The binder covered a stretch of helix on the ferric uptake regulation protein from Actinomycetes, together with a neighboring loop. This surface offered an exposed tyrosine, flanked by small loop residues on one side and charged helical residues on the other. The starting design was an 84-residue minibinder that lay against it through its second helix. All structures and binding effects described here were computed rather than measured.

Target sequence: MDEAAELLKARGLRNTTQRRAVLSALRGHAHSTAAELERRLEAAQPPAGLSRQGLYNVLEDLSRAELIRCIEPAGSPARYELRVGDNHHHLVCRKCGRIEDVDCTVGRAPCLDPSDSKGFTIDEAEITWWGLCDRCRS

Starting design: GPPPLRLREAVRVLREALREVERRAREGEGGRVDVVLDVEVPAEEFSEALVDALYRLFYRIRRVIEEAPPGEFEYDLELRVRYN

Predicted structure:
């Protein structure tokens, strides 16, 4: 509860009950779909009272503020997770949508430099590998 | 009148609409945008992925329009989803 409010303040977002509820629903639950979040929000005490439209609006706000990540596998619902600064990346199966977390090989951010930084100061490399999982690669 | 859109068709319509709205916003072109959809989802055609995409695309279109300078877009946006 208090942690969610501090995250929102750090990103300059108004500290609304709905935004806090969504962040709390994501805590401890990697790769949550909107449907899974909706169920958790309905089960909350007290219930968050968030319509589906409201949920998607909050997810958009949090994603644009870089508090959460959104992974959109082809043929599967989008999945969301908190940005916790643990420097991990994702493997995504193009066929079935299976997502696996992988630790960064380098162990620090940025783990990979672009061939040309174009004058940017680079603080993060976020990597998603797309391919076929062991069940789909036959 | 004509029947409601099927889920897969509605997603295609929204993808195309989003691409066009994003292009016009990027170029400062604006204009009229009407996205008024009535979507029917029979149980045998249900796909959580497609329903998720439907909502994400629709609300993304709304966000792009709302973030444009006031008056740049004239618009009517409505999404109704019916499950059978």
């Amino acid at each position: 509860m208090d942690e969610a409010a501090e995250l929102l303040k750090a990103r300059g977002l108004r500290n609304t009950t709905q935004r806090r509820a969504v962040l709390s629903a994501l805590r401890g639950h990697a790769h949550s779909t909107a449907a899974e979040l909706e169920r958790r929000l309905e089960a909350a005490q007290p219930p968050a009272g968030l319509s589906r439209q409201g949920l998607y609006n909050v997810l958009e706000d949090l994603s644009r503020a870089e508090l959460i990540r959104c992974i959109e596998p082809a043929g599967s619902p989008a999945r969301y997770e908190l940005r916790v600064g643990d420097n991990h990346h994702h493997l995504v199966c193009r066929k079935c949508g299976r997502i696996e977390d992988v630790d960064c090989t380098v162990g620090r951010a940025p783990c990979l430099d672009p061939s040309d930084s174009k004058g940017f100061t680079i603080d993060e490399a976020e990597i998603t590998w797309w391919g076929l999982c062991d069940r789909c690669r036959s | 009148g004509p029947p409601p859109l099927r889920l897969r068709e509605a997603v295609r319509v929204l993808r195309e609409a989003l691409r066009e709205v994003e292009r016009r916003a990027r170029e400062g072109e604006g204009g009229r945008v009407d996205v008024v959809l009535d979507v029917e989802v029979p149980a045998e055609e249900f796909s959580e992925a497609l329903v998720d995409a439907l909502y994400r695309l629709f609300y993304r279109i709304r966000r792009v329009i709302e973030e444009a300078p006031p008056g740049e877009f004239e618009y009517d946006l409505e999404l109704r989803v019916r499950y059978n």

At one end of this helix, the binder's E48 and A49 rested on the target's P77, with A49 also reaching S76. In the middle, the binder's D52, Y55, R56 and Y59 surrounded the target's Y56. Farther along, the binder's R60, R63 and E67 formed salt bridges with the target's E60, D61 and R64, respectively. Each variant was made from the best design so far and compared with it, and changes are written in binder numbering.

The predicted effect of E48W and A49P on binding was strongly detrimental. Both original residues had leaned on the target's loop at P77, and the variant could not be docked with confidence. Tryptophan adds considerable bulk, while proline lacks the amide hydrogen that a helix uses for hydrogen bonding, so either could have disturbed the fit.

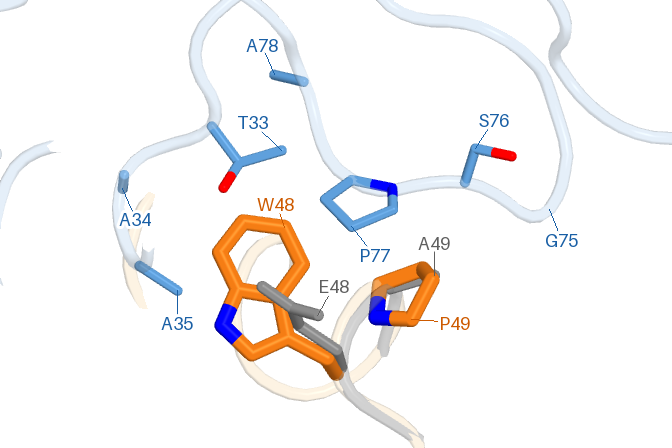
E48W and A49P are laid onto the earlier design's pose near target S76 and P77, with old side chains in gray, new ones in orange and target residues in blue. Only one of the repeated predictions is pictured each time, with dashes for its possible hydrogen bonds; some don't hold up in repeat predictions, and the text doesn't count them.

Introducing R56S, R60E and R63P greatly decreased the binder's predicted affinity, and no reliable pose emerged. The three arginines had paired with the target's E72, E60 and D61, respectively. Removing them, facing an acidic patch with a glutamate and putting proline in the helix were all plausible liabilities, which this variant could not separate.

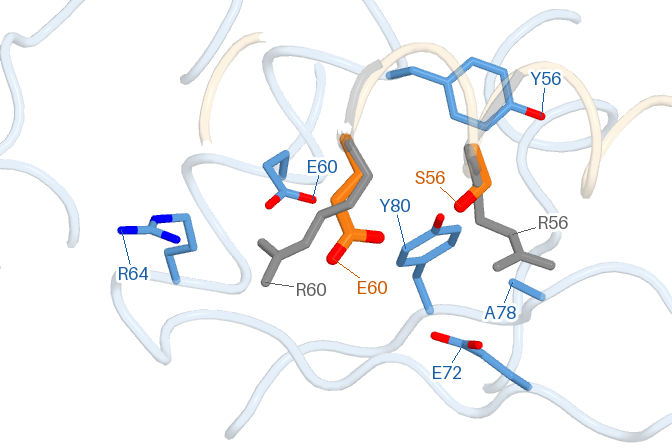
R56S and R60E are laid onto the earlier pose, beside target Y56, E60 and E72.

Modelled binding with D52S alone worsened sharply, leaving the binder's placement uncertain. The aspartate had hydrogen-bonded to the target's Y56 and to the backbone of A78, while lying against Y56 and P77. Serine is shorter and uncharged, and probably could not link the target's helix and loop in the same way.

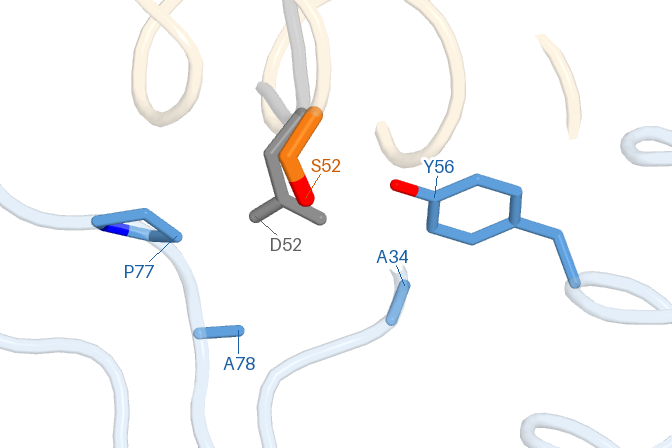
D52S is laid onto the earlier pose, among target Y56, P77 and A78.

The pair E48I and A49V was of interest because it severely impaired predicted binding. The original contacts with the target's S76 and P77 gave way to no dependable arrangement. Both new residues branch close to the backbone, and together they may have fitted poorly against the loop, although neither could be blamed individually.

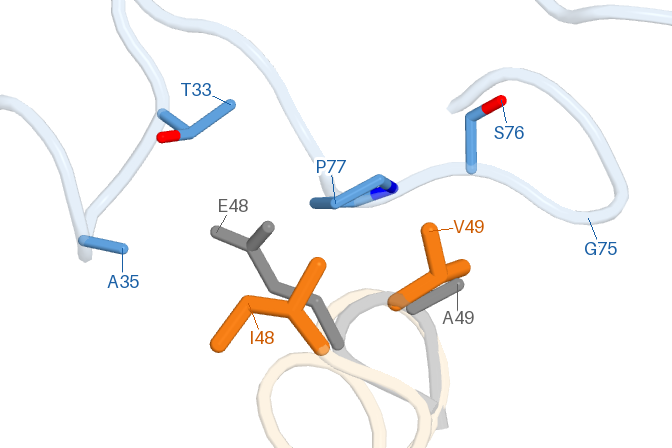
E48I and A49V are superimposed on the earlier pose, near target G75, S76 and P77.

The computed effect of V13R and L57R, judged against the best design so far, was about neutral. These positions, in the binder's first and second helices, made no lasting contact with the target before or after, which may explain their tolerance. The binder's Y59 gained a hydrogen bond to the target's Q53, but the starting design was retained.

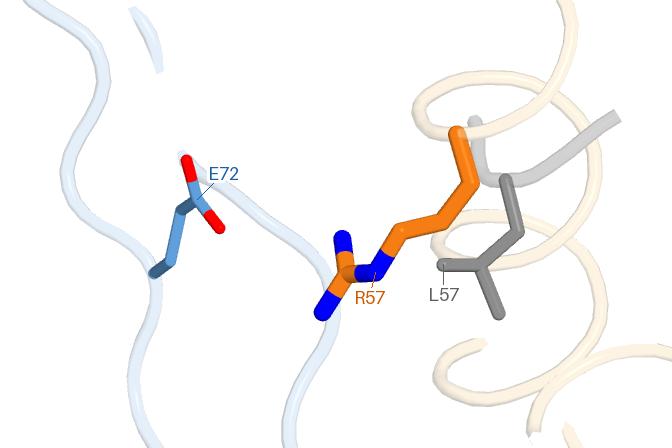
L57R is shown with target E72.

The effect of Y55I and E67N on predicted binding was unfavorable. Isoleucine still lay against the target's R52 and Y56, as the tyrosine had, but asparagine lost the salt bridge to the target's R64. The binder's R63 also lost contact with the target's E60, while its Y83 came to rest on the target's R52. The missing charge pair was a reasonable suspect, as was the loss of the aromatic ring.

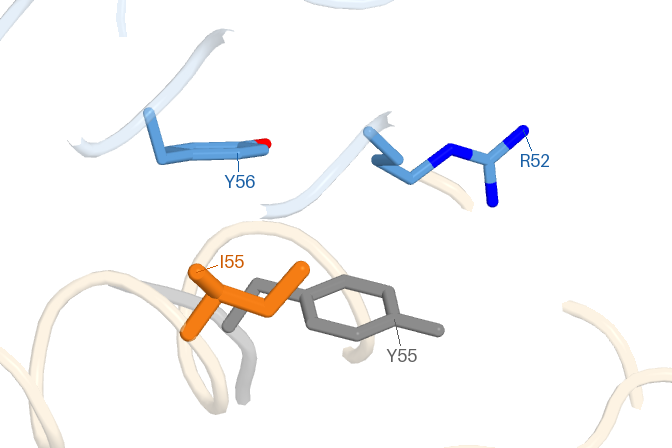
Y55I is shown beside target R52 and Y56.

Introducing D52N and Y59E lowered the expected affinity substantially, and the complex could not be modelled reliably. Asparagine resembles aspartate in size but exchanges an accepting oxygen for a donating amide, which may not suit the bonds to the target's Y56 and A78. The simultaneous removal of the binder's tyrosine from the target's Q53 and Y56 prevented a firm attribution.

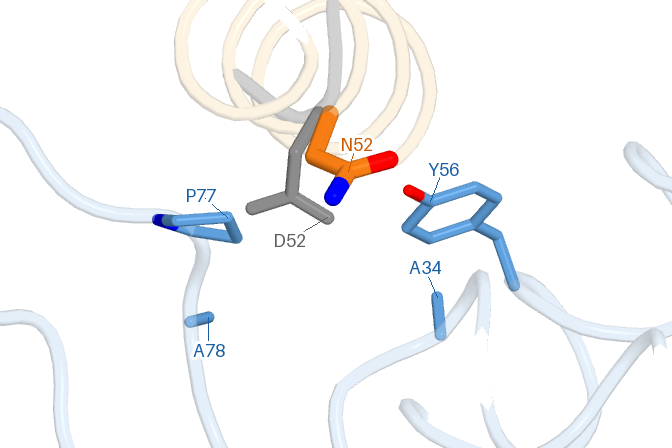
D52N is placed on the earlier pose, near target Y56, P77 and A78.

Predicted binding with D52R, R60F and E67K became far worse, with no trustworthy pose. A long cation replaced the compact acid beside the target's Y56, phenylalanine removed the salt bridge to the target's E60, and lysine put a positive charge opposite the target's R64. Each change ran against the local chemistry.

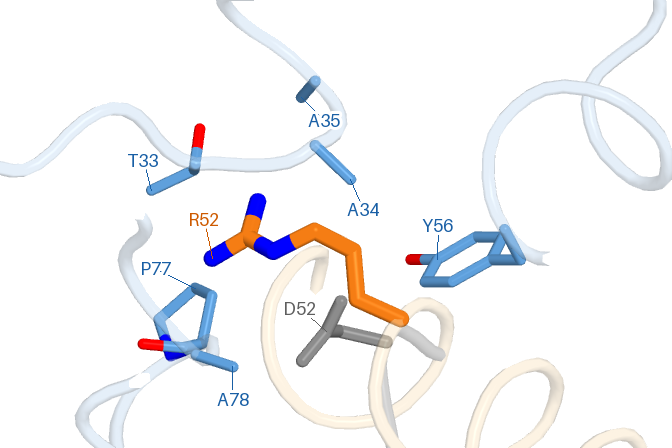
D52R is overlaid on the earlier pose, with target A34, Y56, P77 and A78.

The combination of D52G and R63Q merited attention because it markedly weakened modelled binding. Again the binder found no well-defined position. Glycine has no side chain to hydrogen-bond with the target's Y56 and A78, and neutral glutamine cannot form a salt bridge with the target's D61. Given the result for D52S, losing the aspartate might have sufficed.

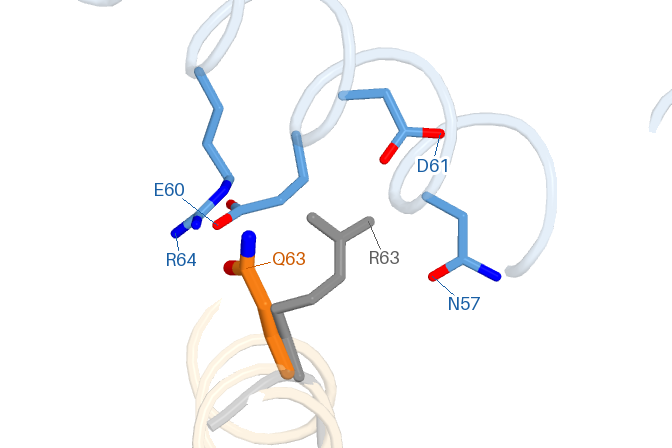
R63Q is laid onto the earlier pose, facing target E60, D61 and R64.

The predicted effect of E72L, relative to the best design so far, was an improvement. This binder loop position had no persistent target contact with either side chain. Elsewhere, the binder's Y59 gained a hydrogen bond to the target's Q53, its R60 settled against the target's E60, and its E67 against the target's R64. The benefit was presumably indirect, and the contacts did not reveal its origin. E72L was carried forward.

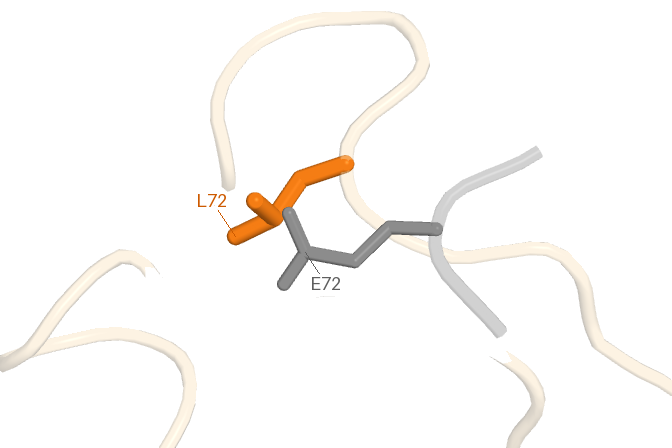
E72L is shown with no target residue close enough to be drawn.

The computed effect of D52F and L79H on binding was highly detrimental, and no convincing complex formed. Phenylalanine is bulky and cannot reproduce the aspartate's hydrogen bonds to the target's Y56 and A78. L79, in the binder's second strand, had bonded to the target's Q53 through its backbone, which histidine could in principle also do, so suspicion fell mainly on D52F.

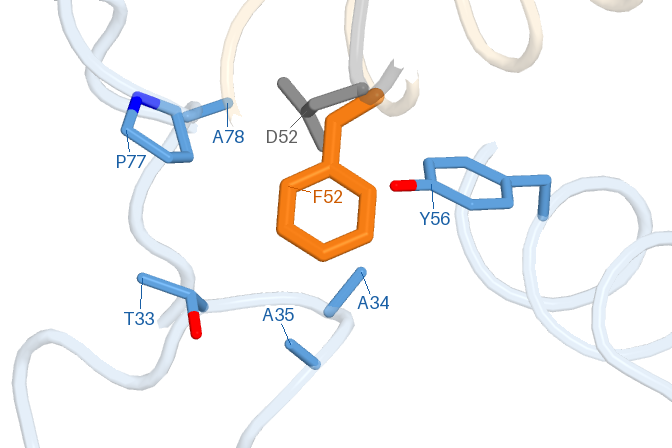
D52F is laid onto the earlier pose, among target Y56, P77 and A78.

Introducing Y55H, R56H and R62Q caused a large fall in predicted affinity and left the pose in doubt. The binder's Y55 had covered the target's R52, Q53 and Y56, and its R62 had hydrogen-bonded to the target's N57. Its R56 had lain along the target's Y56 and A78 while pairing with E72. Histidine is shorter than either residue it replaced and mostly neutral, so both coverage and charge pairing probably suffered.

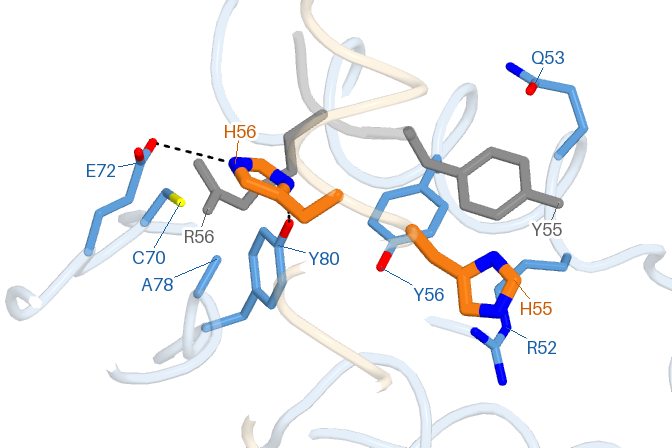
R56H and Y55H are shown with target R52, Q53, Y56, E72 and A78.

Modelled binding with F46Y, Y59E and R82V improved. Binder positions 46, in a loop, and 82, in the second strand, stayed out of regular contact with the target. At binder position 59, glutamate gave up the tyrosine's hydrogen bond and packing with the target's Q53, kept contact with Y56 and N57, and accepted a hydrogen bond from N57. The binder's E67 lost its close packing on the target's R64. The new bond may have helped, but no change was isolated. Y59E was evidently tolerable here, suggesting that D52N had been the greater problem in their earlier pairing. All three changes were kept.

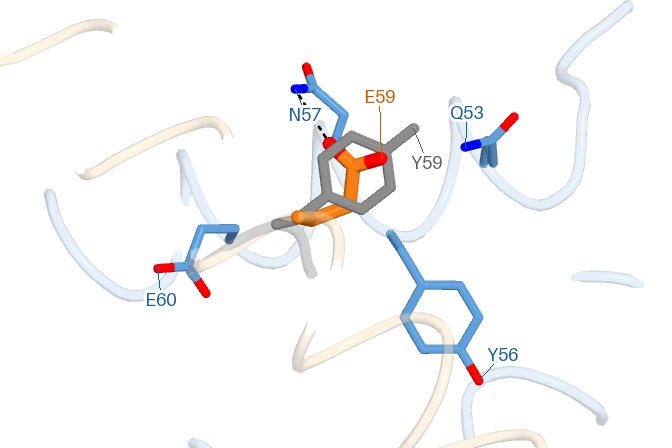
Y59E is shown beside target Q53, Y56, N57 and E60.

R60H was informative because, on its own, it impaired predicted binding. The arginine had by then formed salt bridges with the target's E60 and E72, whereas histidine merely rested against E60. This acidic region appeared to prefer a long, positively charged side chain, consistent with the earlier variants containing R60E and R60F.

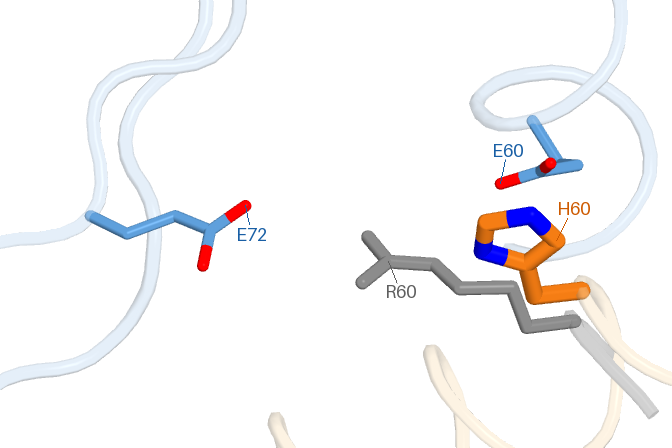
R60H is shown with target E60 and E72.

The effect of L79N, measured only by prediction against the best design so far, was a reduction in binding. The leucine had only grazed the target's Q53, and asparagine formed a hydrogen bond with it. The contacts therefore did not explain the decline. Leucine may have supported the binder's strand better, or the new bond may not have repaid the cost of displacing water.

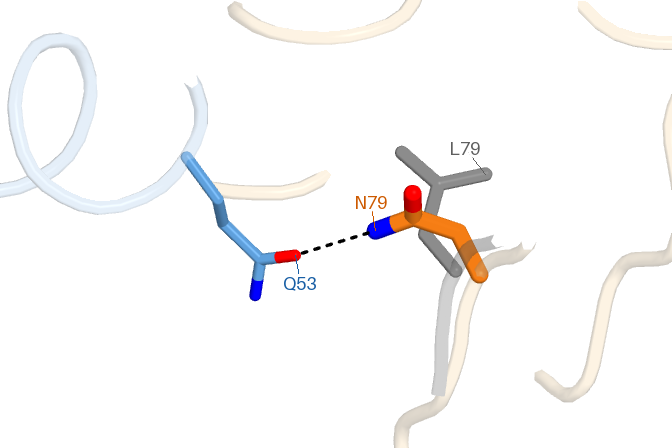
L79N is shown next to target Q53.

The predicted effect of A49N on binding was essentially neutral. Alanine had touched the target's S76 and P77, while asparagine touched G75 and S76, and the binder's E67 regained its packing on the target's R64. One loop contact seemed simply to have been traded for another, and the change was not retained.

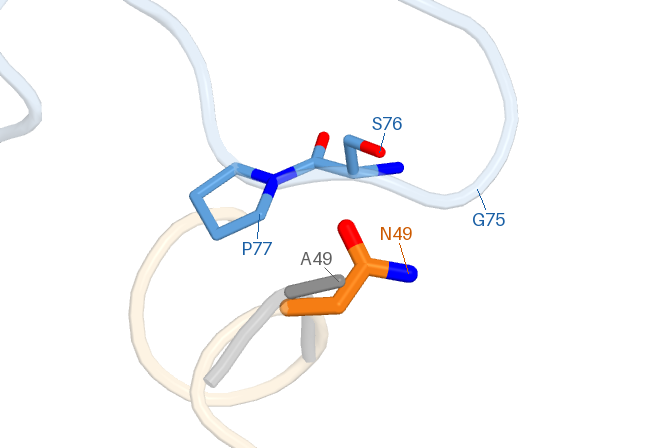
A49N is shown against target G75, S76 and P77.

Introducing A49V and A53R increased the computed affinity. Valine kept the alanine's contacts with the target's S76 and P77 and extended them to G75, whereas binder position 53 made no stable target contact with either residue. The binder's R60 lost its salt bridge to the target's E72, and its R63 no longer sat close to the like charge of the target's R64. Fuller coverage of the loop was a plausible cause, although A53R may have contributed. Since valine was accepted here, its earlier failure probably reflected E48I or the different background. Both changes were carried forward.

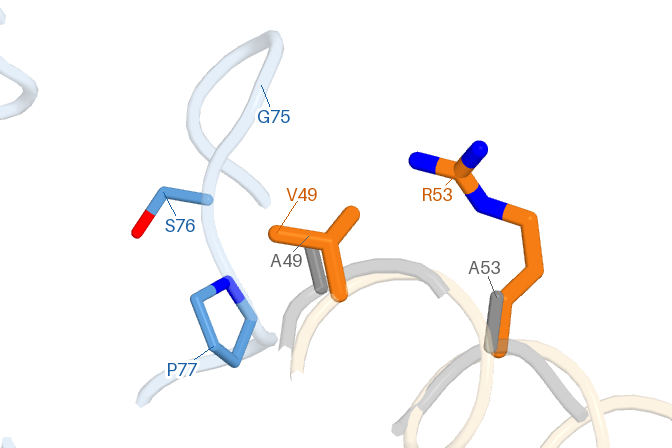
A49V and A53R are shown with target G75, S76 and P77.

Predicted binding with F58R, R60D and R62Y deteriorated greatly, and no credible pose remained. The binder's F58 had only brushed the target's Q53, but its R60 and R62 had paired with the target's E60 and D61. Removing both positive charges and setting an aspartate opposite the acidic patch was the likeliest explanation.

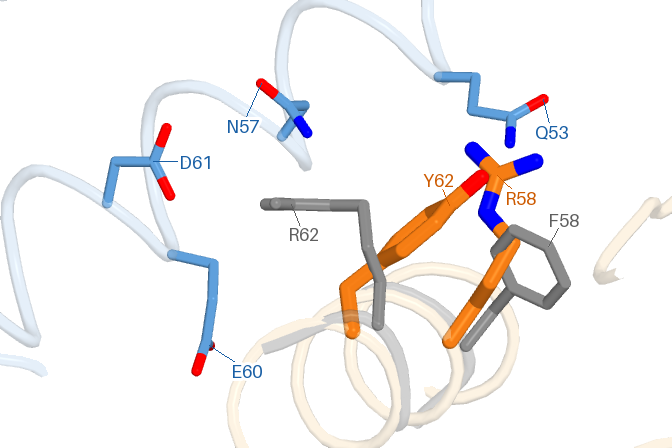
R62Y and F58R are laid onto the earlier pose, near target Q53, N57, E60 and D61.

D52S with Y55K was notable because it severely impaired modelled binding, leaving the complex unresolved. Serine again replaced the aspartate bonded to the target's Y56 and A78, while lysine replaced a ring lying across R52, Q53 and Y56 and brought a positive charge near the target's R52. Because D52S had already been damaging alone, little could be concluded about the lysine.

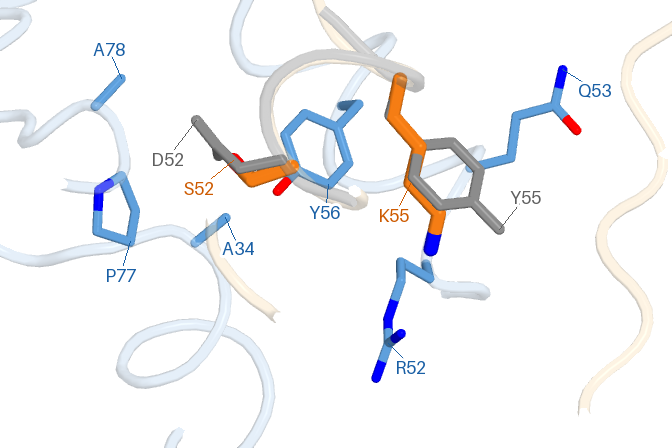
Y55K and D52S are laid onto the earlier pose, with target R52, Y56, P77 and A78.

The best design overall carried F46Y, A49V, A53R, Y59E, E72L and R82V. It was predicted to bind far better than the starting design, with a confidently modelled interface.

Final design: GPPPLRLREAVRVLREALREVERRAREGEGGRVDVVLDVEVPAEEYSEVLVDRLYRLFERIRRVIEEAPPGLFEYDLELRVVYN

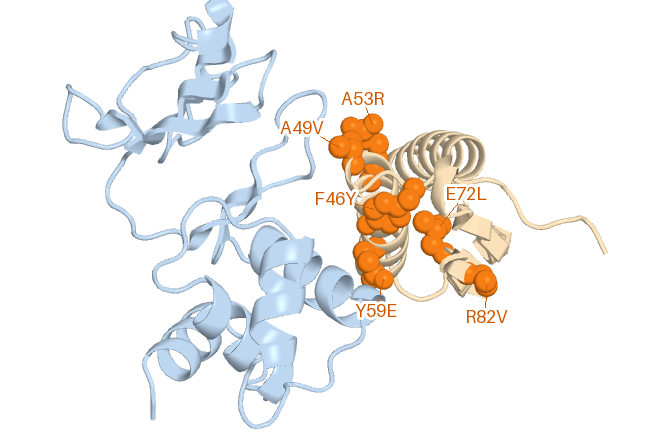
The whole final complex is shown with the target in pale blue, the binder in pale orange and side chains that differ from the start as orange spheres.

The predictions favored a helix anchored by aspartate at binder position 52, hydrogen-bonded to the target's Y56 and A78 backbone. Every variant that replaced it fared far worse, although only serine was tested alone. Around this anchor, the favored binder had tyrosine at 55 over the target's R52, Q53 and Y56, arginine at 56 reaching the target's E72, and glutamate at 59 bonded to the target's N57. Binder E48 and a compact residue at 49, valine in the best design, covered the target's loop from G75 to P77.

Beyond the anchor, the predictions favored complementary charges, with binder R60 facing the target's E60, binder R62 and R63 facing its D61, and binder E67 facing its R64. Of these, only R60 was tested in isolation. They also favored leucine at binder positions 72 and 79, for reasons the contacts left unclear. They argued against replacing D52, removing or reversing the paired charges, placing proline in the binding helix, and assuming that an added hydrogen bond must help.